# A minibinder against cyanobacterial ribosomal protein bS6

An arginine on a strand of the target, small ribosomal subunit protein bS6 from Cyanophyceae, offers a binder both its side chain and its backbone. The starting 91-residue minibinder lays its first helix against this arginine and its second against a neighbouring loop. All structures here are computed, and every gain, loss or tie is likewise an estimate, with nothing measured.

Target: MTVKRLYETMYILRPDLPDQEADAAIAKYQDFLVQQEAEEITIQHRGRRRLAYDIKGHREGIYIQLNYSAIPTTIEALERSMRLADDVIRYMTIKLEPEAVEESAEDIPDAEAPIEEVDTVVE

Starting design: DEDEDEDEEEEVLETAKMELEMALRKYKYMSEEEEDDNLPEEIAKVLADNPEGETYLRKLKRKSKDPRIRKFIEEAIKIAEKLKKEKKKLQ

Modelled complex:
Amino acid sequence: MTVKRLYETMYILRPDLPDQEADAAIAKYQDFLVQQEAEEITIQHRGRRRLAYDIKGHREGIYIQLNYSAIPTTIEALERSMRLADDVIRYMTIKLEPEAVEESAEDIPDAEAPIEEVDTVVE
Amino acid sequence: DEDEDEDEEEEVLETAKMELEMALRKYKYMSEEEEDDNLPEEIAKVLADNPEGETYLRKLKRKSKDPRIRKFIEEAIKIAEKLKKEKKKLQ
Repeated sequence: MTVKRLYETMYILRPDLPDQEADAAIAKYQDFLVQQEAEEITIQHRGRRRLAYDIKGHREGIYIQLNYSAIPTTIEALERSMRLADDVIRYMTIKLEPEAVEESAEDIPDAEAPIEEVDTVVE
Repeated sequence: DEDEDEDEEEEVLETAKMELEMALRKYKYMSEEEEDDNLPEEIAKVLADNPEGETYLRKLKRKSKDPRIRKFIEEAIKIAEKLKKEKKKLQ
């Protein structure tokens, strides 16, 4: 499999990590993706948040979002690394396929063709 | 003052909405042949602890034209009701 696809991995770090350790963890998973030849890697720190439910005994966590281009074996390796680590309490990977042009069309602001009864401006 | 609990509740709700959106996006991009339906249970965990999340999820259902997504949301709500009842029984 040589075709890279777009992925988004959200992972949650333990809330009790000092900032230095959290930064090191973020760098670790970024470096892991680089070693696995992932491309177009971006990182978004989405902040320390209260969790919607308890995860591994924690009520909050540090949310990190990775966006990258990779082959499926890279995702498997990344998730295994996260599963084995003590610093990640949850992770979820979404495959972002450009195939879903039809799904993009579903998000048309006006679900139906414009109704010309009234000149309504949508802001 | 006493508004620490209200701030925490708002944070939890915002996280719940984010989690529901993430799960829906994951499901949306999954093919029917791909793995697992743990996603309804994940949504159900969020809903069981965040009842206001159901209102939000129903809004997302109404915006979706995909019957697959609509059915998925209904399934998740059903599982959340079951989890709430099981939690109540254990008490």

Mutations always refer to the binder and are made on the working design, the best so far, which is also the basis of comparison.

## Helix 1 and the target's strands

Design 1 (E8Q, M22R, N50G) scores far below the starting design. Binder E8 had paired with target R50, binder M22 lay against target M10 and M92, and binder N50 hydrogen-bonded to the target's A52 backbone. The variant has no reliable pose, but burying a charge among methionines is plausibly costly.

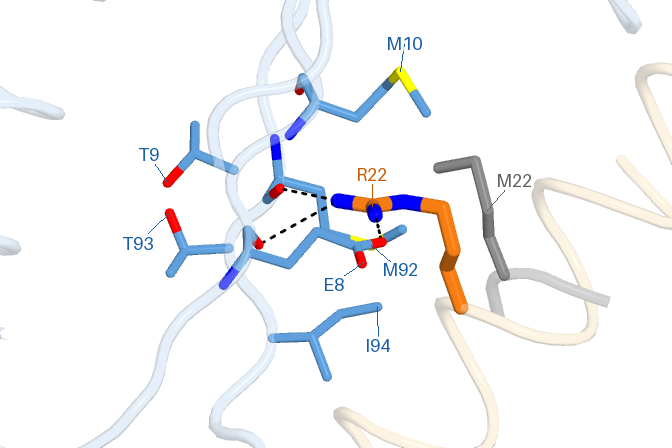
M22R near target M10, M92 and I94, with the old side chain gray, the new one orange and target residues blue. Here and below, any dashes link polar atoms that lie close in one sampled model; the description keeps to bonds found in a majority of the models.

Design 2 (R25H, K28Y, D49F) comes out behind in the prediction and cannot be placed with confidence. Only R25 had substantial contacts, a salt bridge to target E8 and packing on target I94. Histidine, shorter and mostly neutral, would probably weaken that bridge.

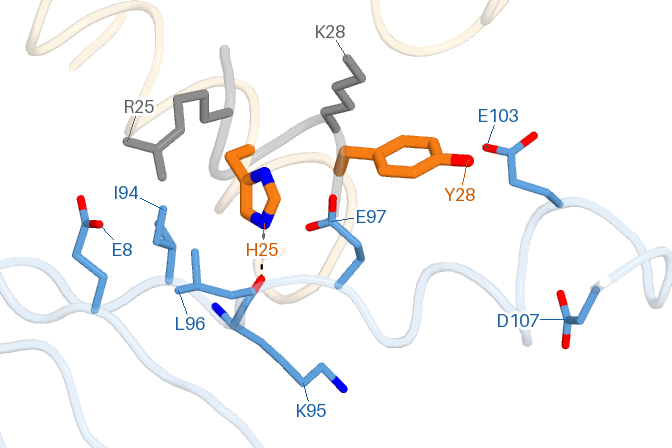
R25H and K28Y near target E8, I94 and L96.

Design 3 (R25M, D49L, D66S) is inferior by the score, also without a dependable pose. Methionine could still cover target I94 but cannot pair with target E8. Both aspartates were peripheral, although their part is not separated.

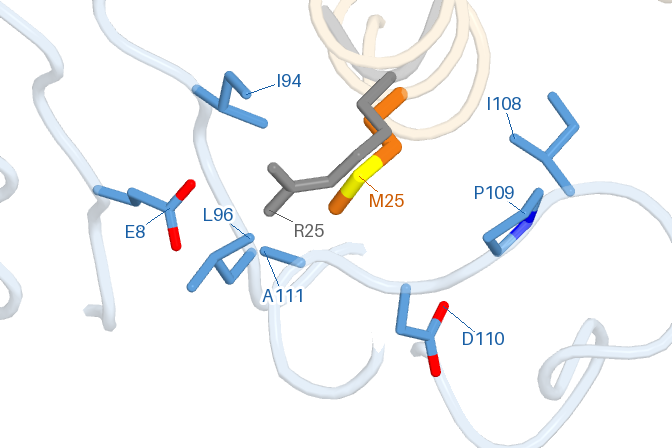
R25M near target E8, I94 and L96.

With E19W and N50Q, design 4 is less likely to bind, by the model, and its placement is uncertain. Binder E19 had hydrogen-bonded to target Y63 and paired with target R90, a polar site that seems ill suited to bulky, uncharged tryptophan.

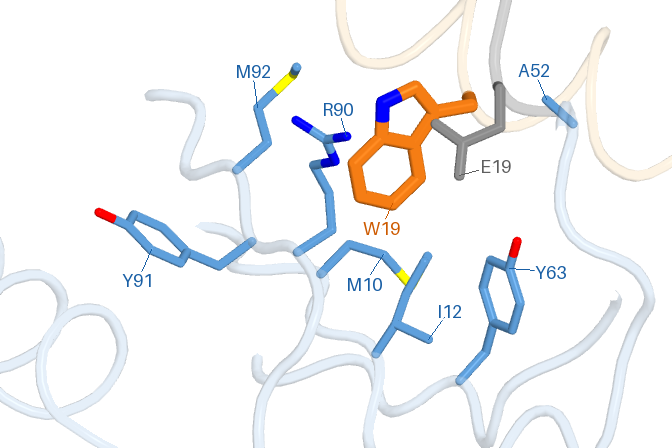
E19W near target Y63 and R90.

Design 5 (Y29W, L39M, V46Q) falls far behind in the prediction, with no clear pose. Binder Y29 had rested on target A100, and binder L39 grazed target M92. Glutamine may be too polar to replace V46 against target A52 and Y53.

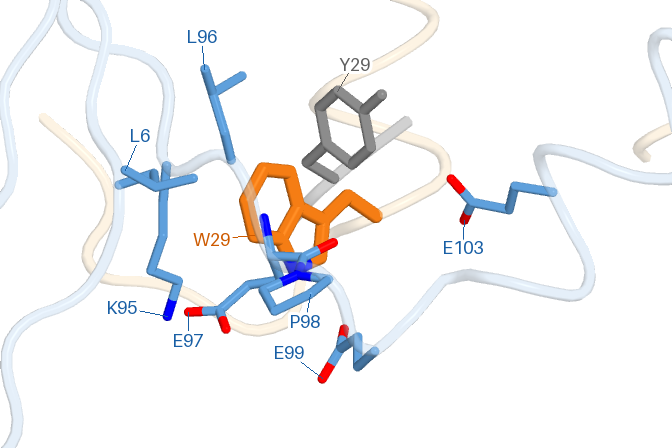
Y29W, laid onto the earlier pose, near target K95 and L96.

Design 6 (E11R, K26V, D66Q) scores far below the starting design, which stays in place. No pose is trustworthy, but arginine replacing E11 would put like charges together at target R50, and valine lacks the reach of K26, which lay on target M92.

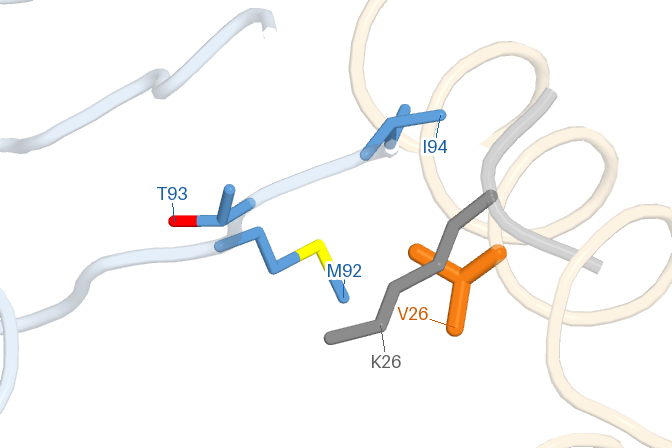
K26V near target M92, T93 and I94.

Design 7 (M18L, E19D) comes out ahead and becomes the working design. Binder L18 keeps target Y63 while letting go of target R49, and D19 preserves the bonds to target Y63 and R90. Binder T15 trades target A52 for Y63, binder L39 settles on target M92, and binder E42 hydrogen-bonds to target Y53. The shorter pair may let the helices sit closer.

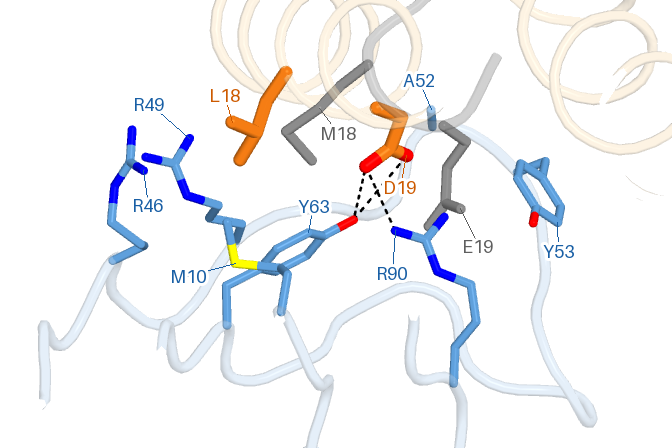
M18L and E19D near target R49, Y63 and R90.

Design 8 (E8R, Y29I, K45R) is far inferior by the score and yields no reliable pose. Binder Y29 had by now packed on target I94, and binder K45 on target Y53. Reversing the charge that paired with target R50 is a likely contributor.

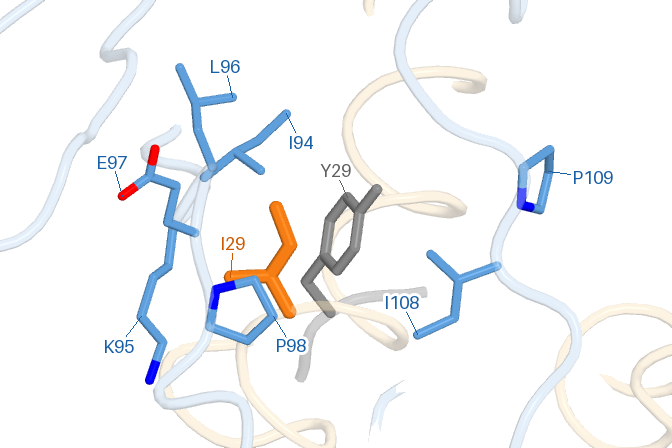
Y29I, laid onto the earlier pose, near target I94 and L96.

Design 9 (M22F, E35K) scores above the working design and replaces it. Binder M22 had touched target M10 and I94, and F22 reaches target E8 and M92 as well. Position 35 makes no steady contact with either side chain, so the ring's fuller coverage of this largely hydrophobic patch is the likelier cause.

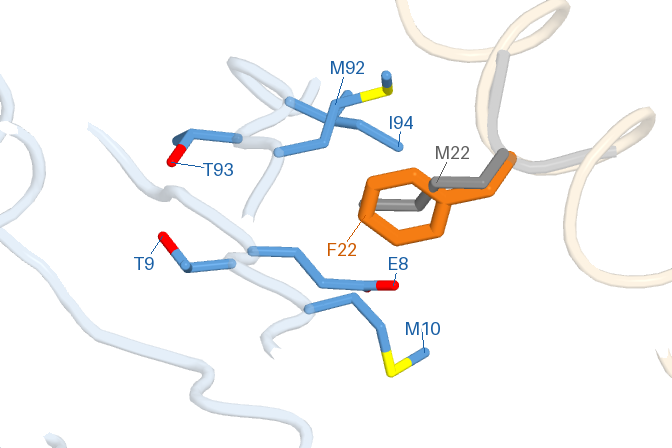
M22F near target E8, M10, M92 and I94.

Design 10 (E8Y, R25H) is far less likely to bind, by the model, which cannot settle on a placement. The mutations remove the charged partners of target R50 and target E8, plausibly loosening helix 1 at separate points.

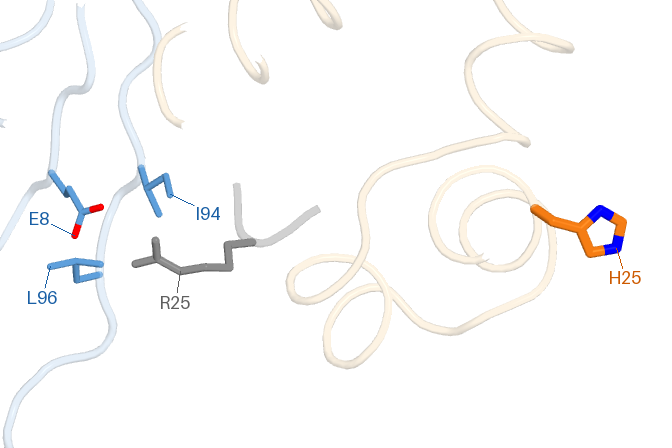
R25H, laid onto the earlier pose, near target E8 and I94.

## The target's R50–Y53 stretch

Design 11 (E14L, N50D) comes out far behind, without a convincing pose. Binder E14 only brushed target R49, whereas binder N50 bonded to the target's A52 backbone. If asparagine donates that hydrogen bond, aspartate could not replace it despite its similar shape.

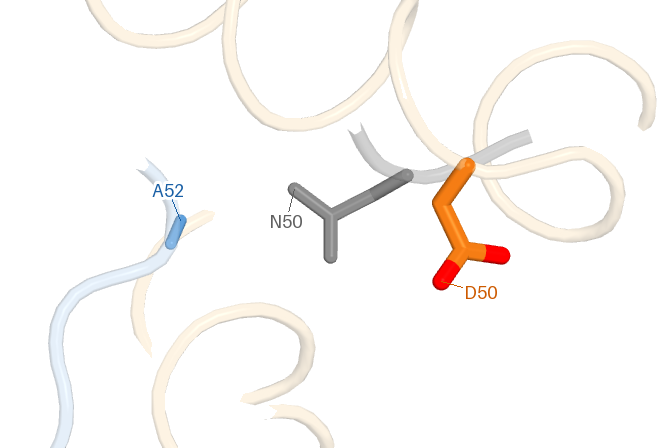
N50D, laid onto the earlier pose, near target A52.

Design 12 (E8L, E42D, N50R) scores far below the working design, and its pose is unresolved. Besides disturbing the links to target R50 and A52, it shortens binder E42, which had hydrogen-bonded to target Y53 and paired with target R90. Any of these could matter.

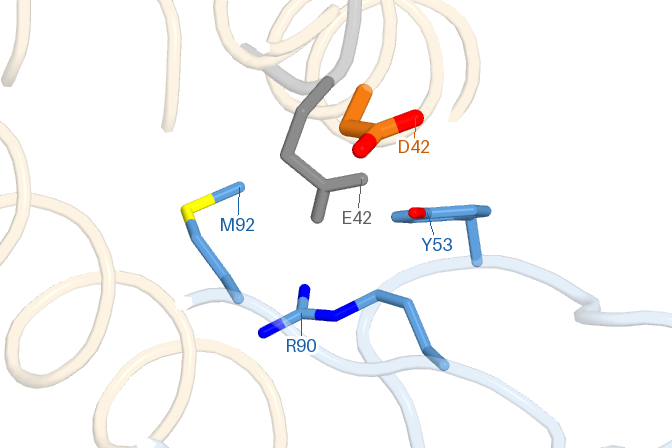
E42D, laid onto the earlier pose, near target Y53, R90 and M92.

Design 13 (V12I, E21N, K84R) is superior by the score and is carried forward. Binder V12 had packed on target R50, while I12 only skims target R50, L51 and A52, and binder D49 loses its packing on target Y53. Positions 21 and 84 have no steady partner. The contacts do not explain the gain.

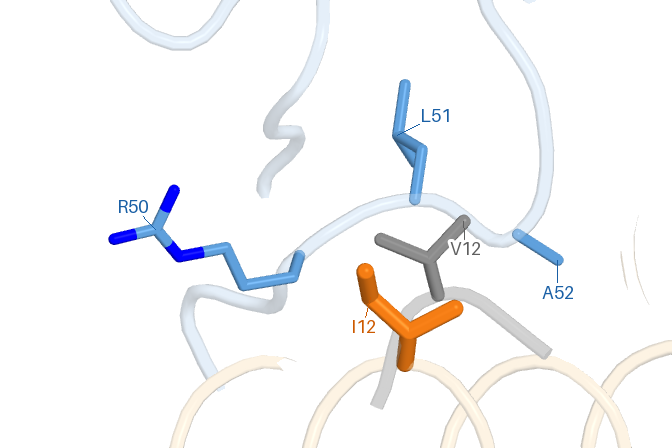
V12I near target R50, L51 and A52.

Design 14 (V46A, D66S) lands far behind in the prediction. Alanine keeps target Y53 but loses target A52, and binder S66 merely brushes target D107. Binder N50 loses its backbone bond, binder L39 leaves target M92, and binder E34 parts from target K95. Valine's bulk may help seat helix 2.

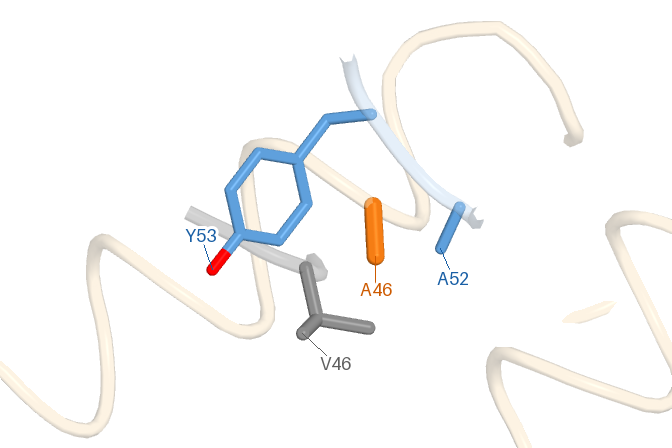
V46A near target A52 and Y53.

Design 15 (E8D, R62M) scores about level with the working design and is not adopted. Aspartate retains the salt bridge to target R50 without glutamate's packing, and position 62 stays away from the target. Charge appears to matter more than length at binder position 8.

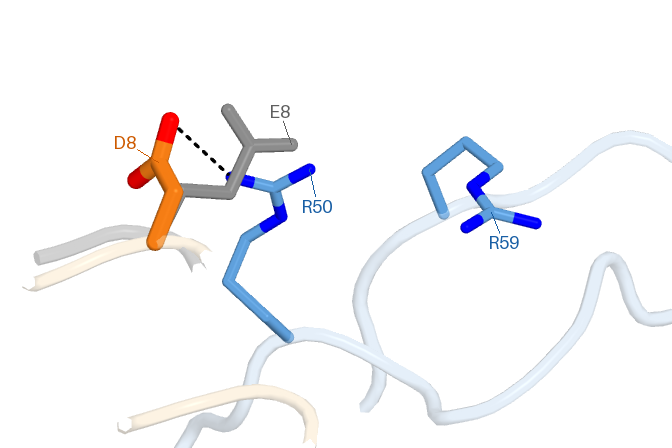
E8D near target R50 and R59.

## The target's M92–I94 patch and helix 2

With F22A and K26E, design 16 is far less likely to bind, by the model, and has no credible pose. Alanine would leave the patch under binder F22 largely uncovered. Binder K26 had packed on target M92 and I94 and bonded to the target's T93 backbone, a donor role that glutamate cannot fill.

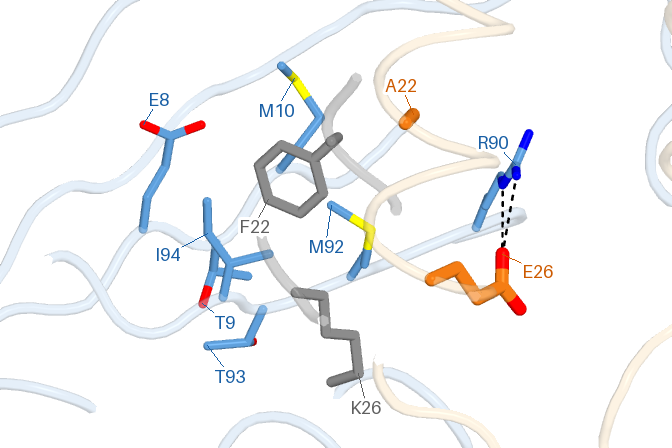
F22A and K26E near target M10, M92, T93 and I94.

Design 17 (N38E, P40V, L47I) comes out ahead and takes over as the working design. None of these helix 2 positions holds a steady target contact before or after, but binder E42 regains packing on target Y53 and a salt bridge to target R90. The effect may be indirect, through the shape of the helix.

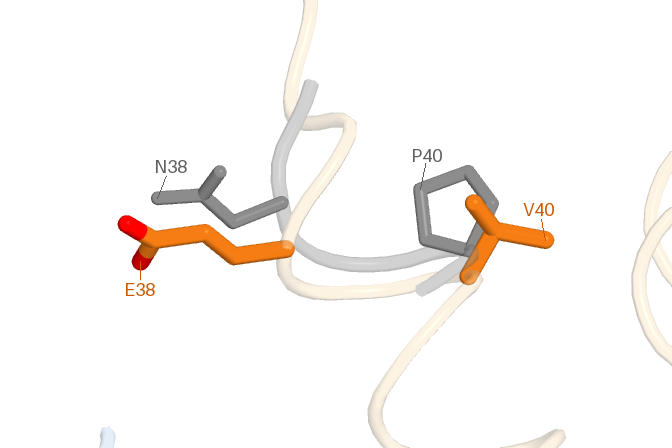
N38E and P40V, with no target residue close enough to be drawn.

Design 18 (F22M, Y29W) is far inferior by the score. Methionine keeps the hydrophobic patch but loses target E8, and tryptophan exchanges tyrosine's contacts with target I94, L96 and V101 for target K95. The pose moves, with binder L18 meeting target M10 and binder K26 leaving target I94. The larger ring may fit poorly, though its effect is not isolated.

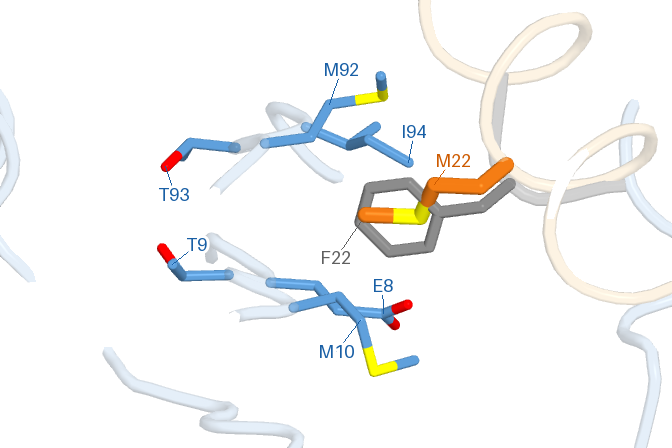
F22M near target E8, M10, M92 and I94.

Design 19 (K26V, E42F) scores below the working design. Valine retains target I94 but gives up target M92 and the T93 backbone bond. Phenylalanine lies on target Y53, R90 and M92 without glutamate's hydrogen bond or salt bridge. The binder shifts, and its V46 leaves target A52. Hydrophobic contact apparently fails to replace the polar bonds.

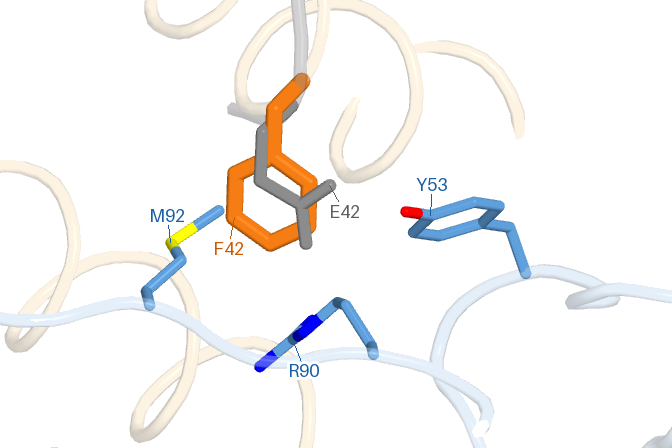
E42F near target Y53, R90 and M92.

## The whole interface

Design 17 is the best overall, scoring far above the start with a confidently predicted interface. It carries V12I, M18L, E19D, E21N, M22F, E35K, N38E, P40V, L47I and K84R.

Final design: DEDEDEDEEEEILETAKLDLNFALRKYKYMSEEEKDDELVEEIAKVIADNPEGETYLRKLKRKSKDPRIRKFIEEAIKIAEKLRKEKKKLQ

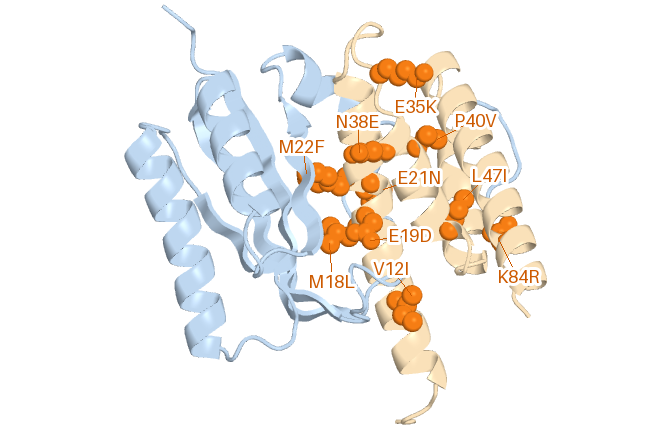
The final complex, with the target pale blue, the binder pale orange and side chains that differ from the start as orange spheres.

The predictions favor a hydrophobic center ringed by matched polar groups, though mutations were always combined, so individual preferences are inferred. At the center, binder F22 covers target M10, M92 and I94, flanked by binder L18 on target Y63, Y29 on target I94, L96 and V101, and V46 on target A52 and Y53.

Around it, the model favors acids at binder positions 8 and 11 for target R50, and at 19 and 42 for target R90 and the nearby tyrosines. Arginine at binder position 25 suits target E8, while binder T15, K26 and N50 hydrogen-bond to the target's backbone.

Changes to avoid, by these predictions, include removing or reversing those charges, replacing binder N50 or K26, shrinking binder F22 or V46, and putting tryptophan at binder position 19 or 29.